The target was damage-inducible protein DinB from Chloroflexota.

Target sequence: MQNNTIDKMFEYNLWANTQLIKLCKGLSDEQLEMEAKGVFGKIHPTLVHLIQAEGGYLNRMTGKRPWAEDLDWENMSMSDLLEKATLSGNRLIEMASQVDPAIQHTVDYQGQPFHYFNWTVVLQALYHGIEHRTQIKILLTHLGVEHPNLSAWDYTESLSF

Starting binder sequence: MKPTLEELMKTERFQKLYKEYKAKILAAETVDEKQYQISLLALKFPGYYDDITMMMRKKFVYN

Computed backbone of the complex, before any changes:
Amino acid sequence: MQNNTIDKMFEYNLWANTQLIKLCKGLSDEQLEMEAKGVFGKIHPTLVHLIQAEGGYLNRMTGKRPWAEDLDWENMSMSDLLEKATLSGNRLIEMASQVDPAIQHTVDYQGQPFHYFNWTVVLQALYHGIEHRTQIKILLTHLGVEHPNLSAWDYTESLSF
Amino acid sequence: MKPTLEELMKTERFQKLYKEYKAKILAAETVDEKQYQISLLALKFPGYYDDITMMMRKKFVYN
């Protein structure tokens, strides 16, 4: 396996997602109802949005999602979500550094084309995860739940040397 | 053989939920709140999440 920075970024991304989902798996139903101004929404729908979107990014670059197309994301358990996140996270590791970054895509919506590159999708996949994990951490702070910082330094410390 | 997004949008169930979520999107104060409501609508229709999300974002978030 080539050991470049993009590979490490998506190895981190999978680690961060799974750490956060595992922590949220321990929350009560009452805790999962927490809302706050300045975040996306409640924890479970935010996690679903974050992970489901990884399949969309993979589909834009490769033409495939890593799971069945018609999953019931709305009612998905945290354990099932962890499984889905593991599948999408591993696919992002496998392919994010391998796609031709300059390939351009065009999506036509009601006669108004939108153009983007593979590198745009790779960038969005990483930043989208960071943004929504941060929003969930804000809710965990409101709940008084101790949670990891999920920094690159935390990830590096988790690795065996 | 699943319906196209255009065919789905003609169903009574879609039109009812669209009306409900449109009201929530228009009442929302922030872009994140609008996008959240869009994501909740999209979750109602397995197999159409990305299609509905992009359509609704273009209509209510990006113009």

All structures and outcomes here were computed rather than measured, with each change judged by how a structure prediction model rated the interface.

## Variant 1: M54→S

M54→S, in helix 4 of the binder, ranked far worse than the starting design. The methionine had only grazed target R60, yet with serine the binder could not be placed reliably. So light a contact did not explain so large a loss, though the nonpolar bulk of methionine may have helped support the helix.

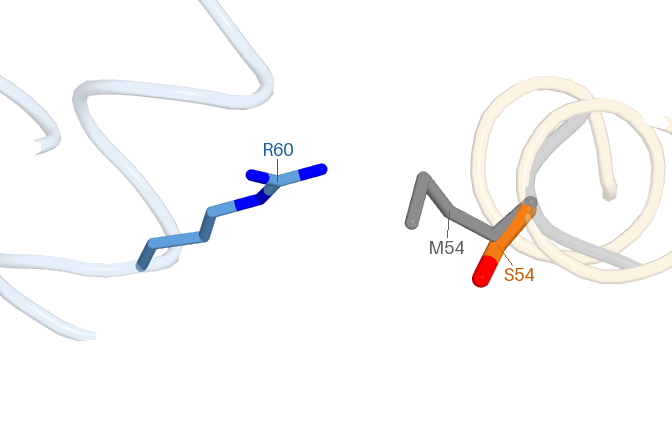
M54→S near target R60, laid onto the earlier pose, with the old side chain gray, the new one orange and the target residue blue. Here and below, any dashes link polar atoms that lie close in one sampled model; only those that persist from model to model count as bonds in the text.

## Variant 2: K44→H

K44→H, in helix 3, also scored far below the start. The lysine had lain against target E74 and formed a salt bridge with it, whereas the variant had no dependable pose. Histidine is shorter and mostly uncharged at neutral pH, so it probably could not sustain that pairing.

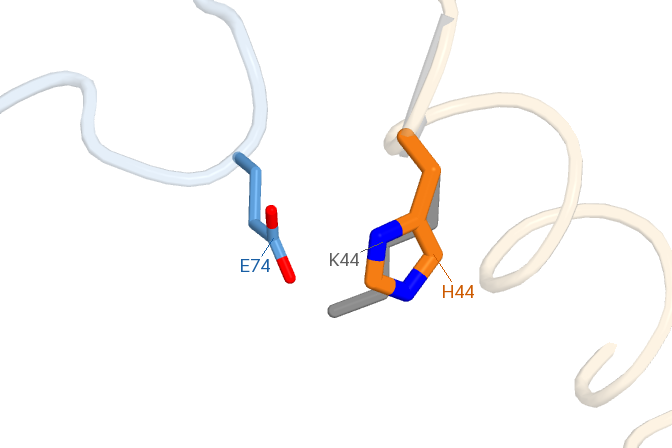
K44→H beside target E74, overlaid on the earlier pose.

## Variant 3: K44→E

Reversing the same charge with K44→E brought a large predicted loss. Again the binder's placement was uncertain. In the original arrangement, glutamate would have faced target E74, acid against acid. Together with the histidine result, this suggested that the position needed a positive charge.

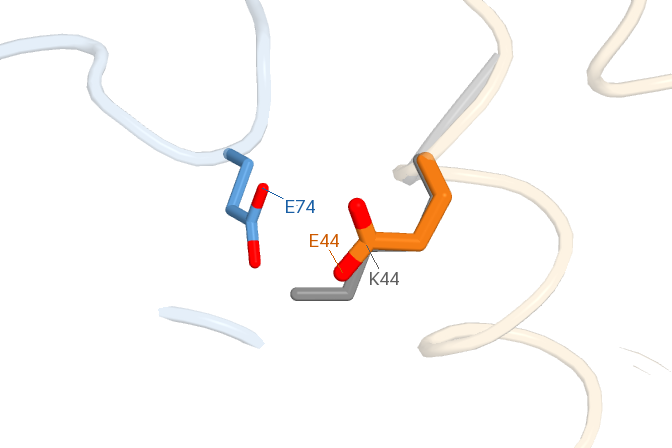
K44→E beside target E74, overlaid on the earlier pose.

## Variant 4: E33→D

E33→D, in helix 3, ranked far worse than the start. Glutamate had made a salt bridge with target K37, while aspartate merely brushed target V39. The charge was the same but the side chain was one methylene shorter, so the likely problem was reach.

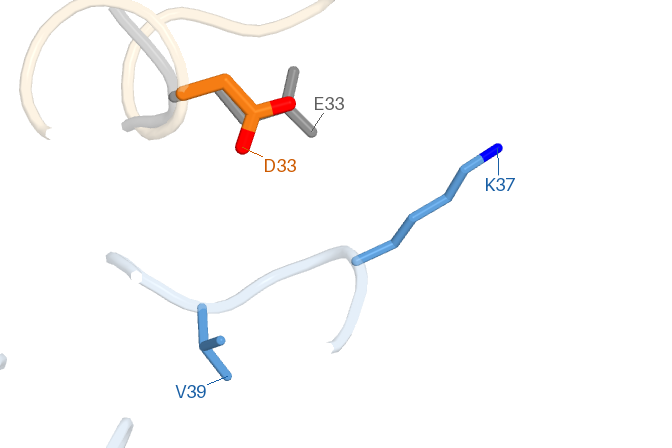
E33→D with target K37 and V39.

## Variant 5: L43→F

With L43→F, also in helix 3, the design scored far below the start. Leucine had nestled against target V48, W73 and E74, but phenylalanine left the complex without a trustworthy pose. Both are hydrophobic, which pointed to the size and rigidity of the ring as the difficulty.

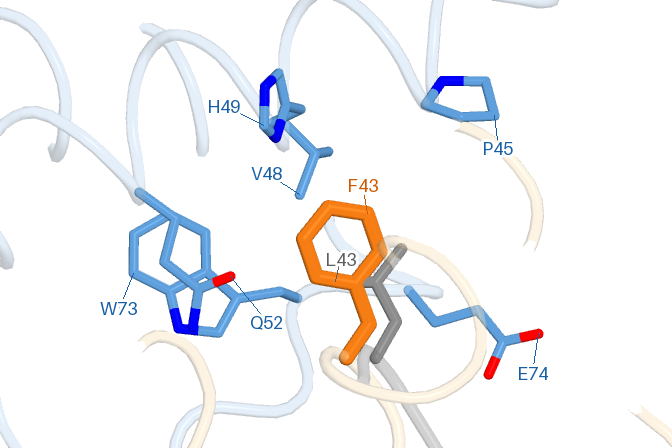
L43→F among target P45, V48, H49, Q52, W73 and E74.

## Variant 6: P46→R

P46→R, in the loop between helices 3 and 4, left the ranking essentially unchanged and was not kept. Proline had rested on target D70. Arginine extended along target D70, L71 and D72 and formed a salt bridge with D72. Those added contacts may have been offset by giving up proline's restraint on the loop.

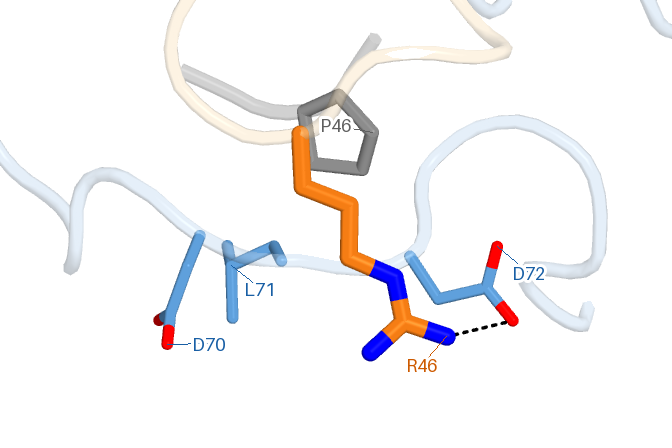
P46→R with target D70, L71 and D72.

## Variant 7: L43→V

L43→V ranked better than the start and became the running best. Where leucine had touched target V48, W73 and E74, valine met only E74, so extra contact did not account for the gain. Given the phenylalanine result, a plausible reading was that a smaller side chain let helix 3 sit more comfortably against the target.

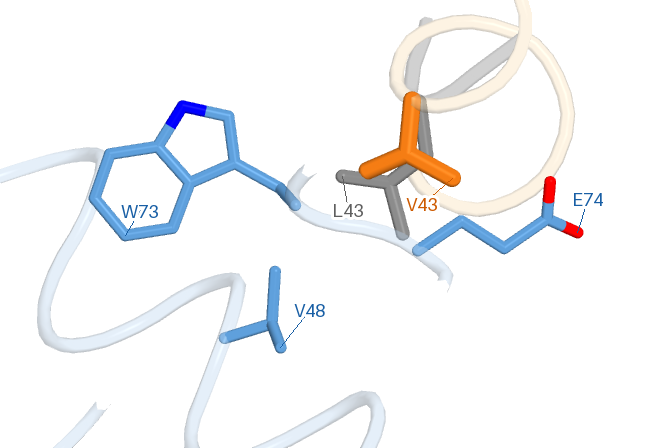
L43→V with target V48, W73 and E74.

## Variant 8: V43→K

V43→K, at the same position, scored far below the new running best. Valine had leaned on target E74, but no reliable arrangement emerged with lysine. Although a nearby acid could in principle welcome a positive charge, a long, charged side chain probably fitted poorly beside nonpolar target V48 and W73.

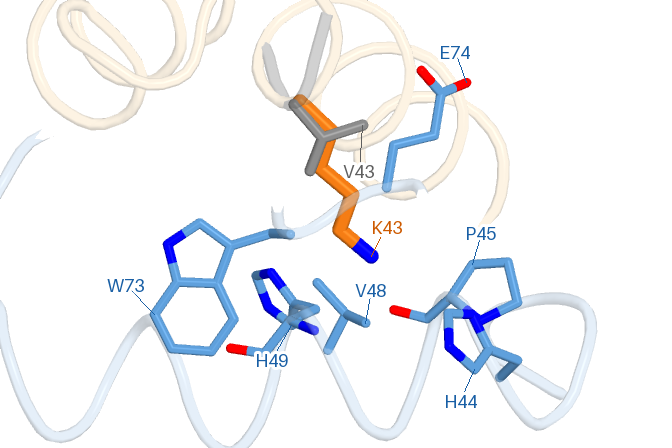
V43→K, overlaid on the earlier pose, with target residues including V48, W73 and E74.

## Variant 9: R57→Q

R57→Q, in helix 4, gave a predicted gain and was carried forward with V43. Arginine had barely reached target H49, and glutamine made no lasting contact with the target.

The interface shifted elsewhere. Binder M9 met target Q110, and binder K2 settled against target E69 while approaching the like charge of R65. Binder L40, P46 and K58 lost their packing against target P45, D70 and Y109, respectively. Removing a bulky cation may have allowed a better overall seating, but the local contacts did not establish the cause.

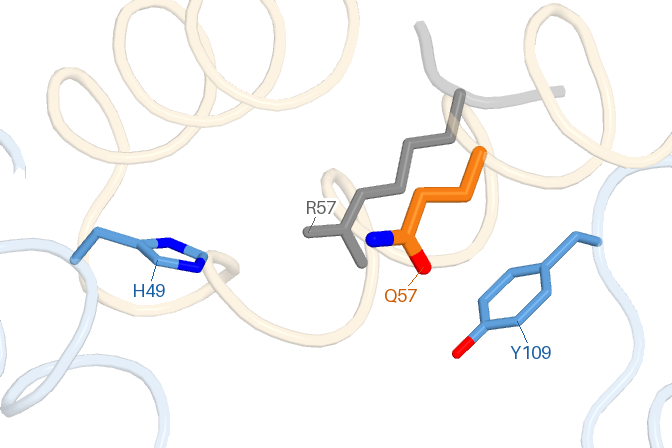
R57→Q with target H49 and Y109.

## Variant 10: S39→E

S39→E, in helix 3, ranked worse than the running best. Glutamate kept serine's packing against target F40 and H49 and added hydrogen bonds to the side chain and backbone of H49. Among the shifts elsewhere, however, binder K2 lost its salt bridge with target E69. Accommodating the larger, charged residue may have cost more than its hydrogen bonds returned.

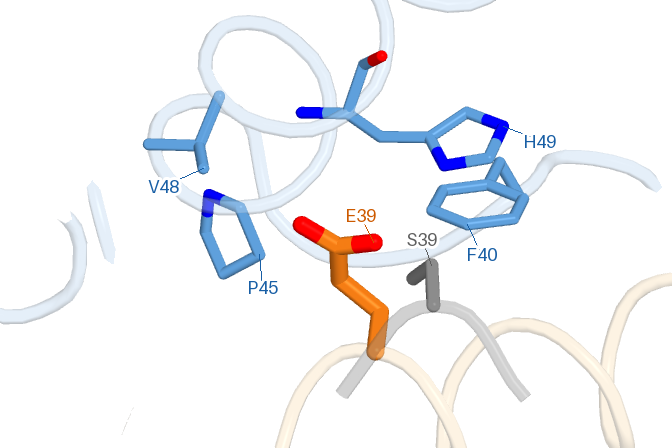
S39→E with target F40, P45, V48 and H49.

## Variant 11: D50→Q

A predicted loss followed D50→Q in helix 4. Aspartate had sat against target G56, hydrogen-bonded to N59 and formed a salt bridge with R65, while its backbone hydrogen-bonded to target R60. Glutamine only skimmed G56, R60 and R65. A short, negative side chain seemed better matched to this basic patch than a longer, neutral amide.

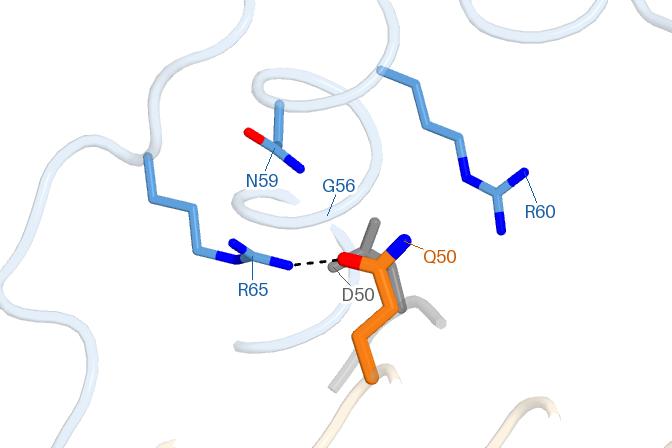
D50→Q with target G56, N59, R60 and R65.

## Variant 12: E29→Y

E29→Y, in the loop before helix 3, scored below the running best. Glutamate had paired with target K37, and tyrosine found no consistent partner. As with E33→D, the loss accompanied a broken salt bridge to K37, suggesting that this target lysine was a useful anchor for the binder's acids.

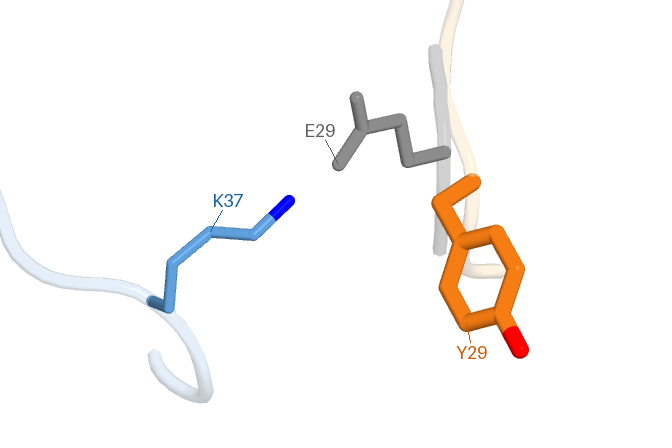
E29→Y beside target K37.

## Variant 13: T53→D

T53→D, in helix 4, scored above the running best and joined V43 and Q57 in the design. Neither threonine nor aspartate held a steady contact with the target, and elsewhere binder Q35 eased away from target F40. The contacts did not explain the gain. Like R57→Q, the change made helix 4 more negative, which might have suited the region around target R60 and R65.

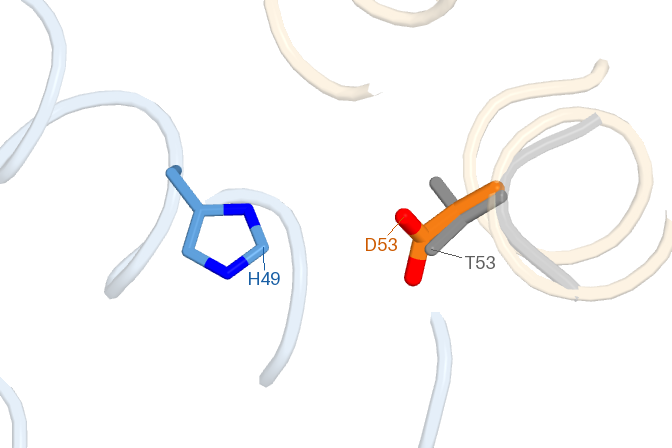
T53→D with target H49.

## Variant 14: K2→D

K2→D, in the binder's N-terminal loop, produced a large predicted loss. Lysine had formed a salt bridge with target E69 despite lying near the positive R65, while aspartate engaged neither. Binder Y36 also lost its hydrogen bond to the backbone of target K42. A new salt bridge between binder D51 and target R60 evidently did not make up the difference.

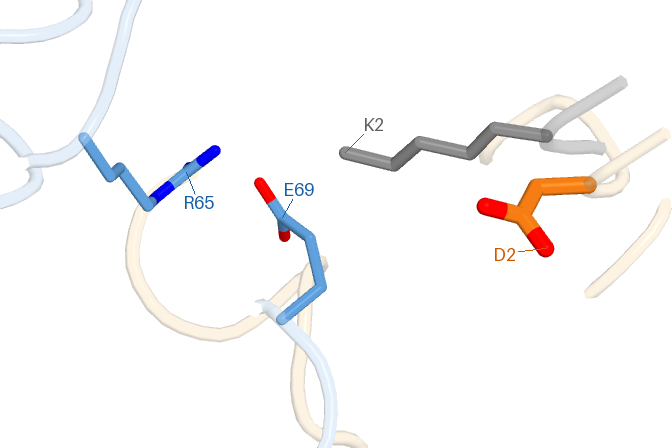
K2→D with target R65 and E69.

## Variant 15: Q35→M

Q35→M, in helix 3, ranked about level with the running best, and glutamine was retained. Both side chains made only glancing contact with target F40. A more hydrophobic residue presumably had little to offer without settling closely against that ring.

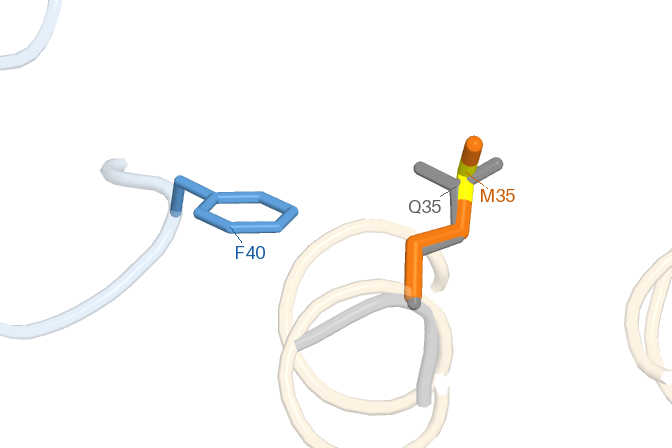
Q35→M beside target F40.

## Variant 16: V43→K with Q57 and D53

V43→K, now in the design carrying Q57 and D53, ranked far worse than the running best. This time there was a pose to inspect. Lysine kept valine's contacts with target W73 and E74 and also reached V48, but formed no salt bridge. Binder K44 lost its packing against target E74, and binder Y36 its hydrogen bond to the target K42 backbone. The lysine appeared to bring an unpaired charge against a nonpolar surface while disturbing its neighbours.

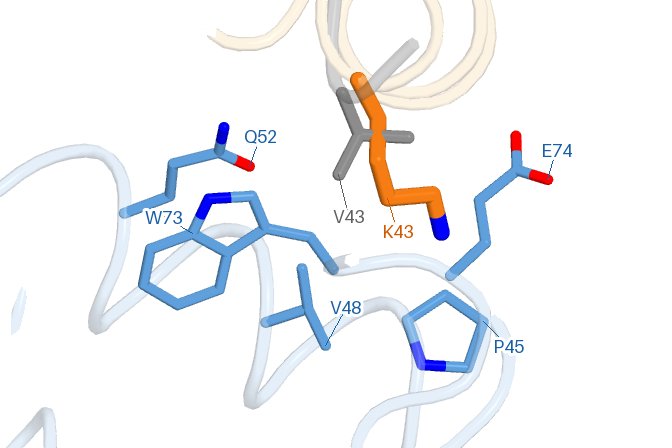
V43→K with target P45, V48, Q52, W73 and E74.

## Variant 17: P46→R with V43, Q57 and D53

In this later background, P46→R scored below the running best. Proline had by now come to rest on target W73, whereas arginine again ran along target D70, L71 and D72, with a salt bridge to D72. Helix 3 gained some packing, but binder L5 and M9 lost theirs against target Y109 and Q110. A change that had been neutral was now costly, perhaps because it disrupted contacts that had developed in the meantime.

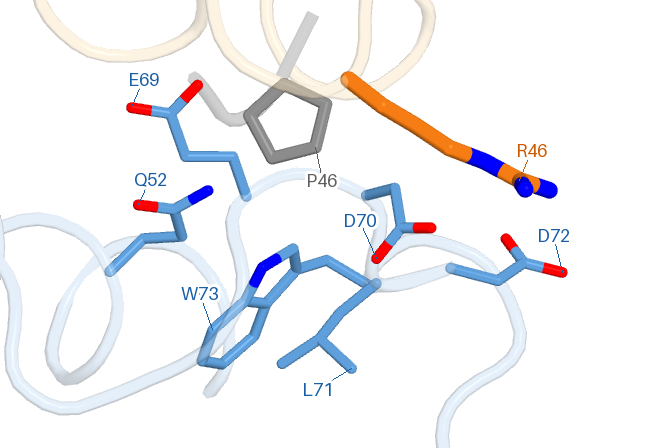
P46→R with target residues including D70, L71, D72 and W73.

## Variant 18: D50→H

D50→H, in helix 4, ranked far worse than the running best. Histidine hydrogen-bonded to target Q52 and R65 and lay against R65, but the salt bridge was gone, as were the links to target G56, N59 and R60. Binder L5 and V43 also slipped off target Y109 and W73. As with glutamine, a larger and mostly neutral side chain seemed unable to stand in for the compact carboxylate.

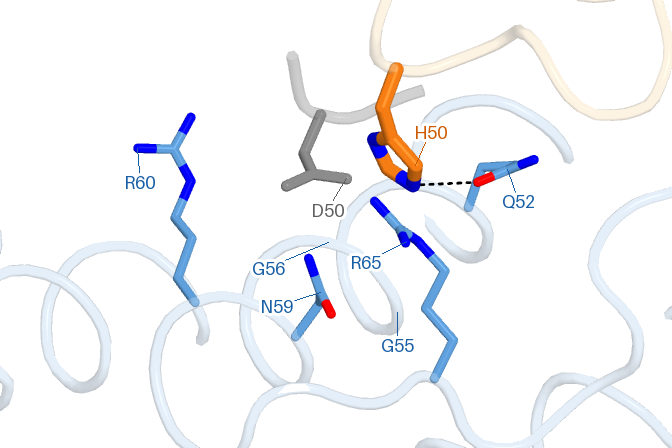
D50→H with target residues including Q52, G56, N59, R60 and R65.

## Variant 19: K58→Y

K58→Y, further along helix 4, gave a predicted loss. Lysine had lain along target Q112 and hydrogen-bonded to the backbone of target P113. Tyrosine kept the Q112 contact and added a hydrogen bond there, but lost the one to P113. The flexible lysine was probably better able than a rigid ring to reach that backbone carbonyl.

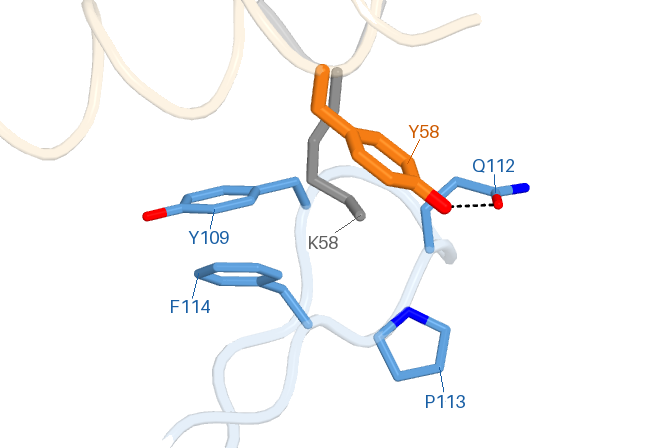
K58→Y with target Y109, Q112, P113 and F114.

## The overall best design

Variant 13 was the overall best. It combined L43→V, R57→Q and T53→D, ranked far better than the start, and had a confidently predicted interface.

Final binder sequence: MKPTLEELMKTERFQKLYKEYKAKILAAETVDEKQYQISLLAVKFPGYYDDIDMMMQKKFVYN

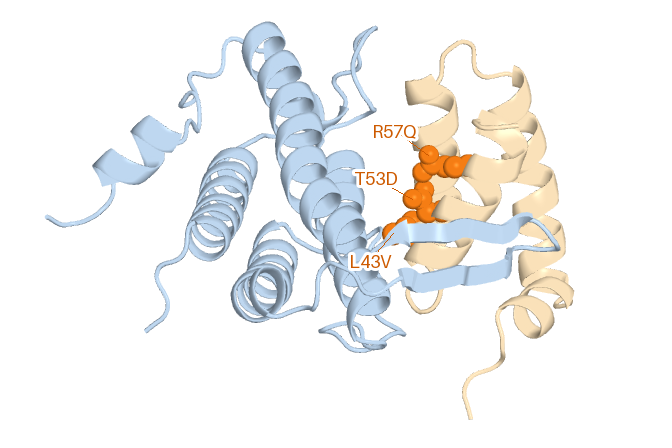
The whole final complex, with the target pale blue, the binder pale orange and the side chains that differ from the start as orange spheres.

## What this target wants from a binder

The predictions favored complementary charges with the right reach: lysines at binder positions 2 and 44 for target E69 and E74, and a short acid at 50 for the patch around target N59, R60 and R65. Glutamates were also preferred at 29 and 33, although their salt bridges to target K37 were not among the final contacts. Lysine at 58, reaching the target P113 backbone, outranked tyrosine.

For packing, they favored a small nonpolar residue at binder 43 and proline at 46, both beside target W73, a small residue at 39 against target F40 and H49, and methionine at 54, which ended up against target Y109 and F114. Binder Y36 covered target F40, G41 and P45, binder Y49 met target H49 and Q52, and binder L5, M9, D51 and M55 gathered around target Y109 and Q110, though none of these was varied. Away from direct contact, aspartate at 53 and glutamine at 57 were preferred.

The predictions disfavored bulky or long, charged side chains at binder 43, shortening the acid at 33, and removing or reversing the paired charges. New hydrogen bonds or salt bridges, as at binder 39 and 46, did not by themselves improve the ranking, and were best judged alongside what the rest of the interface gave up.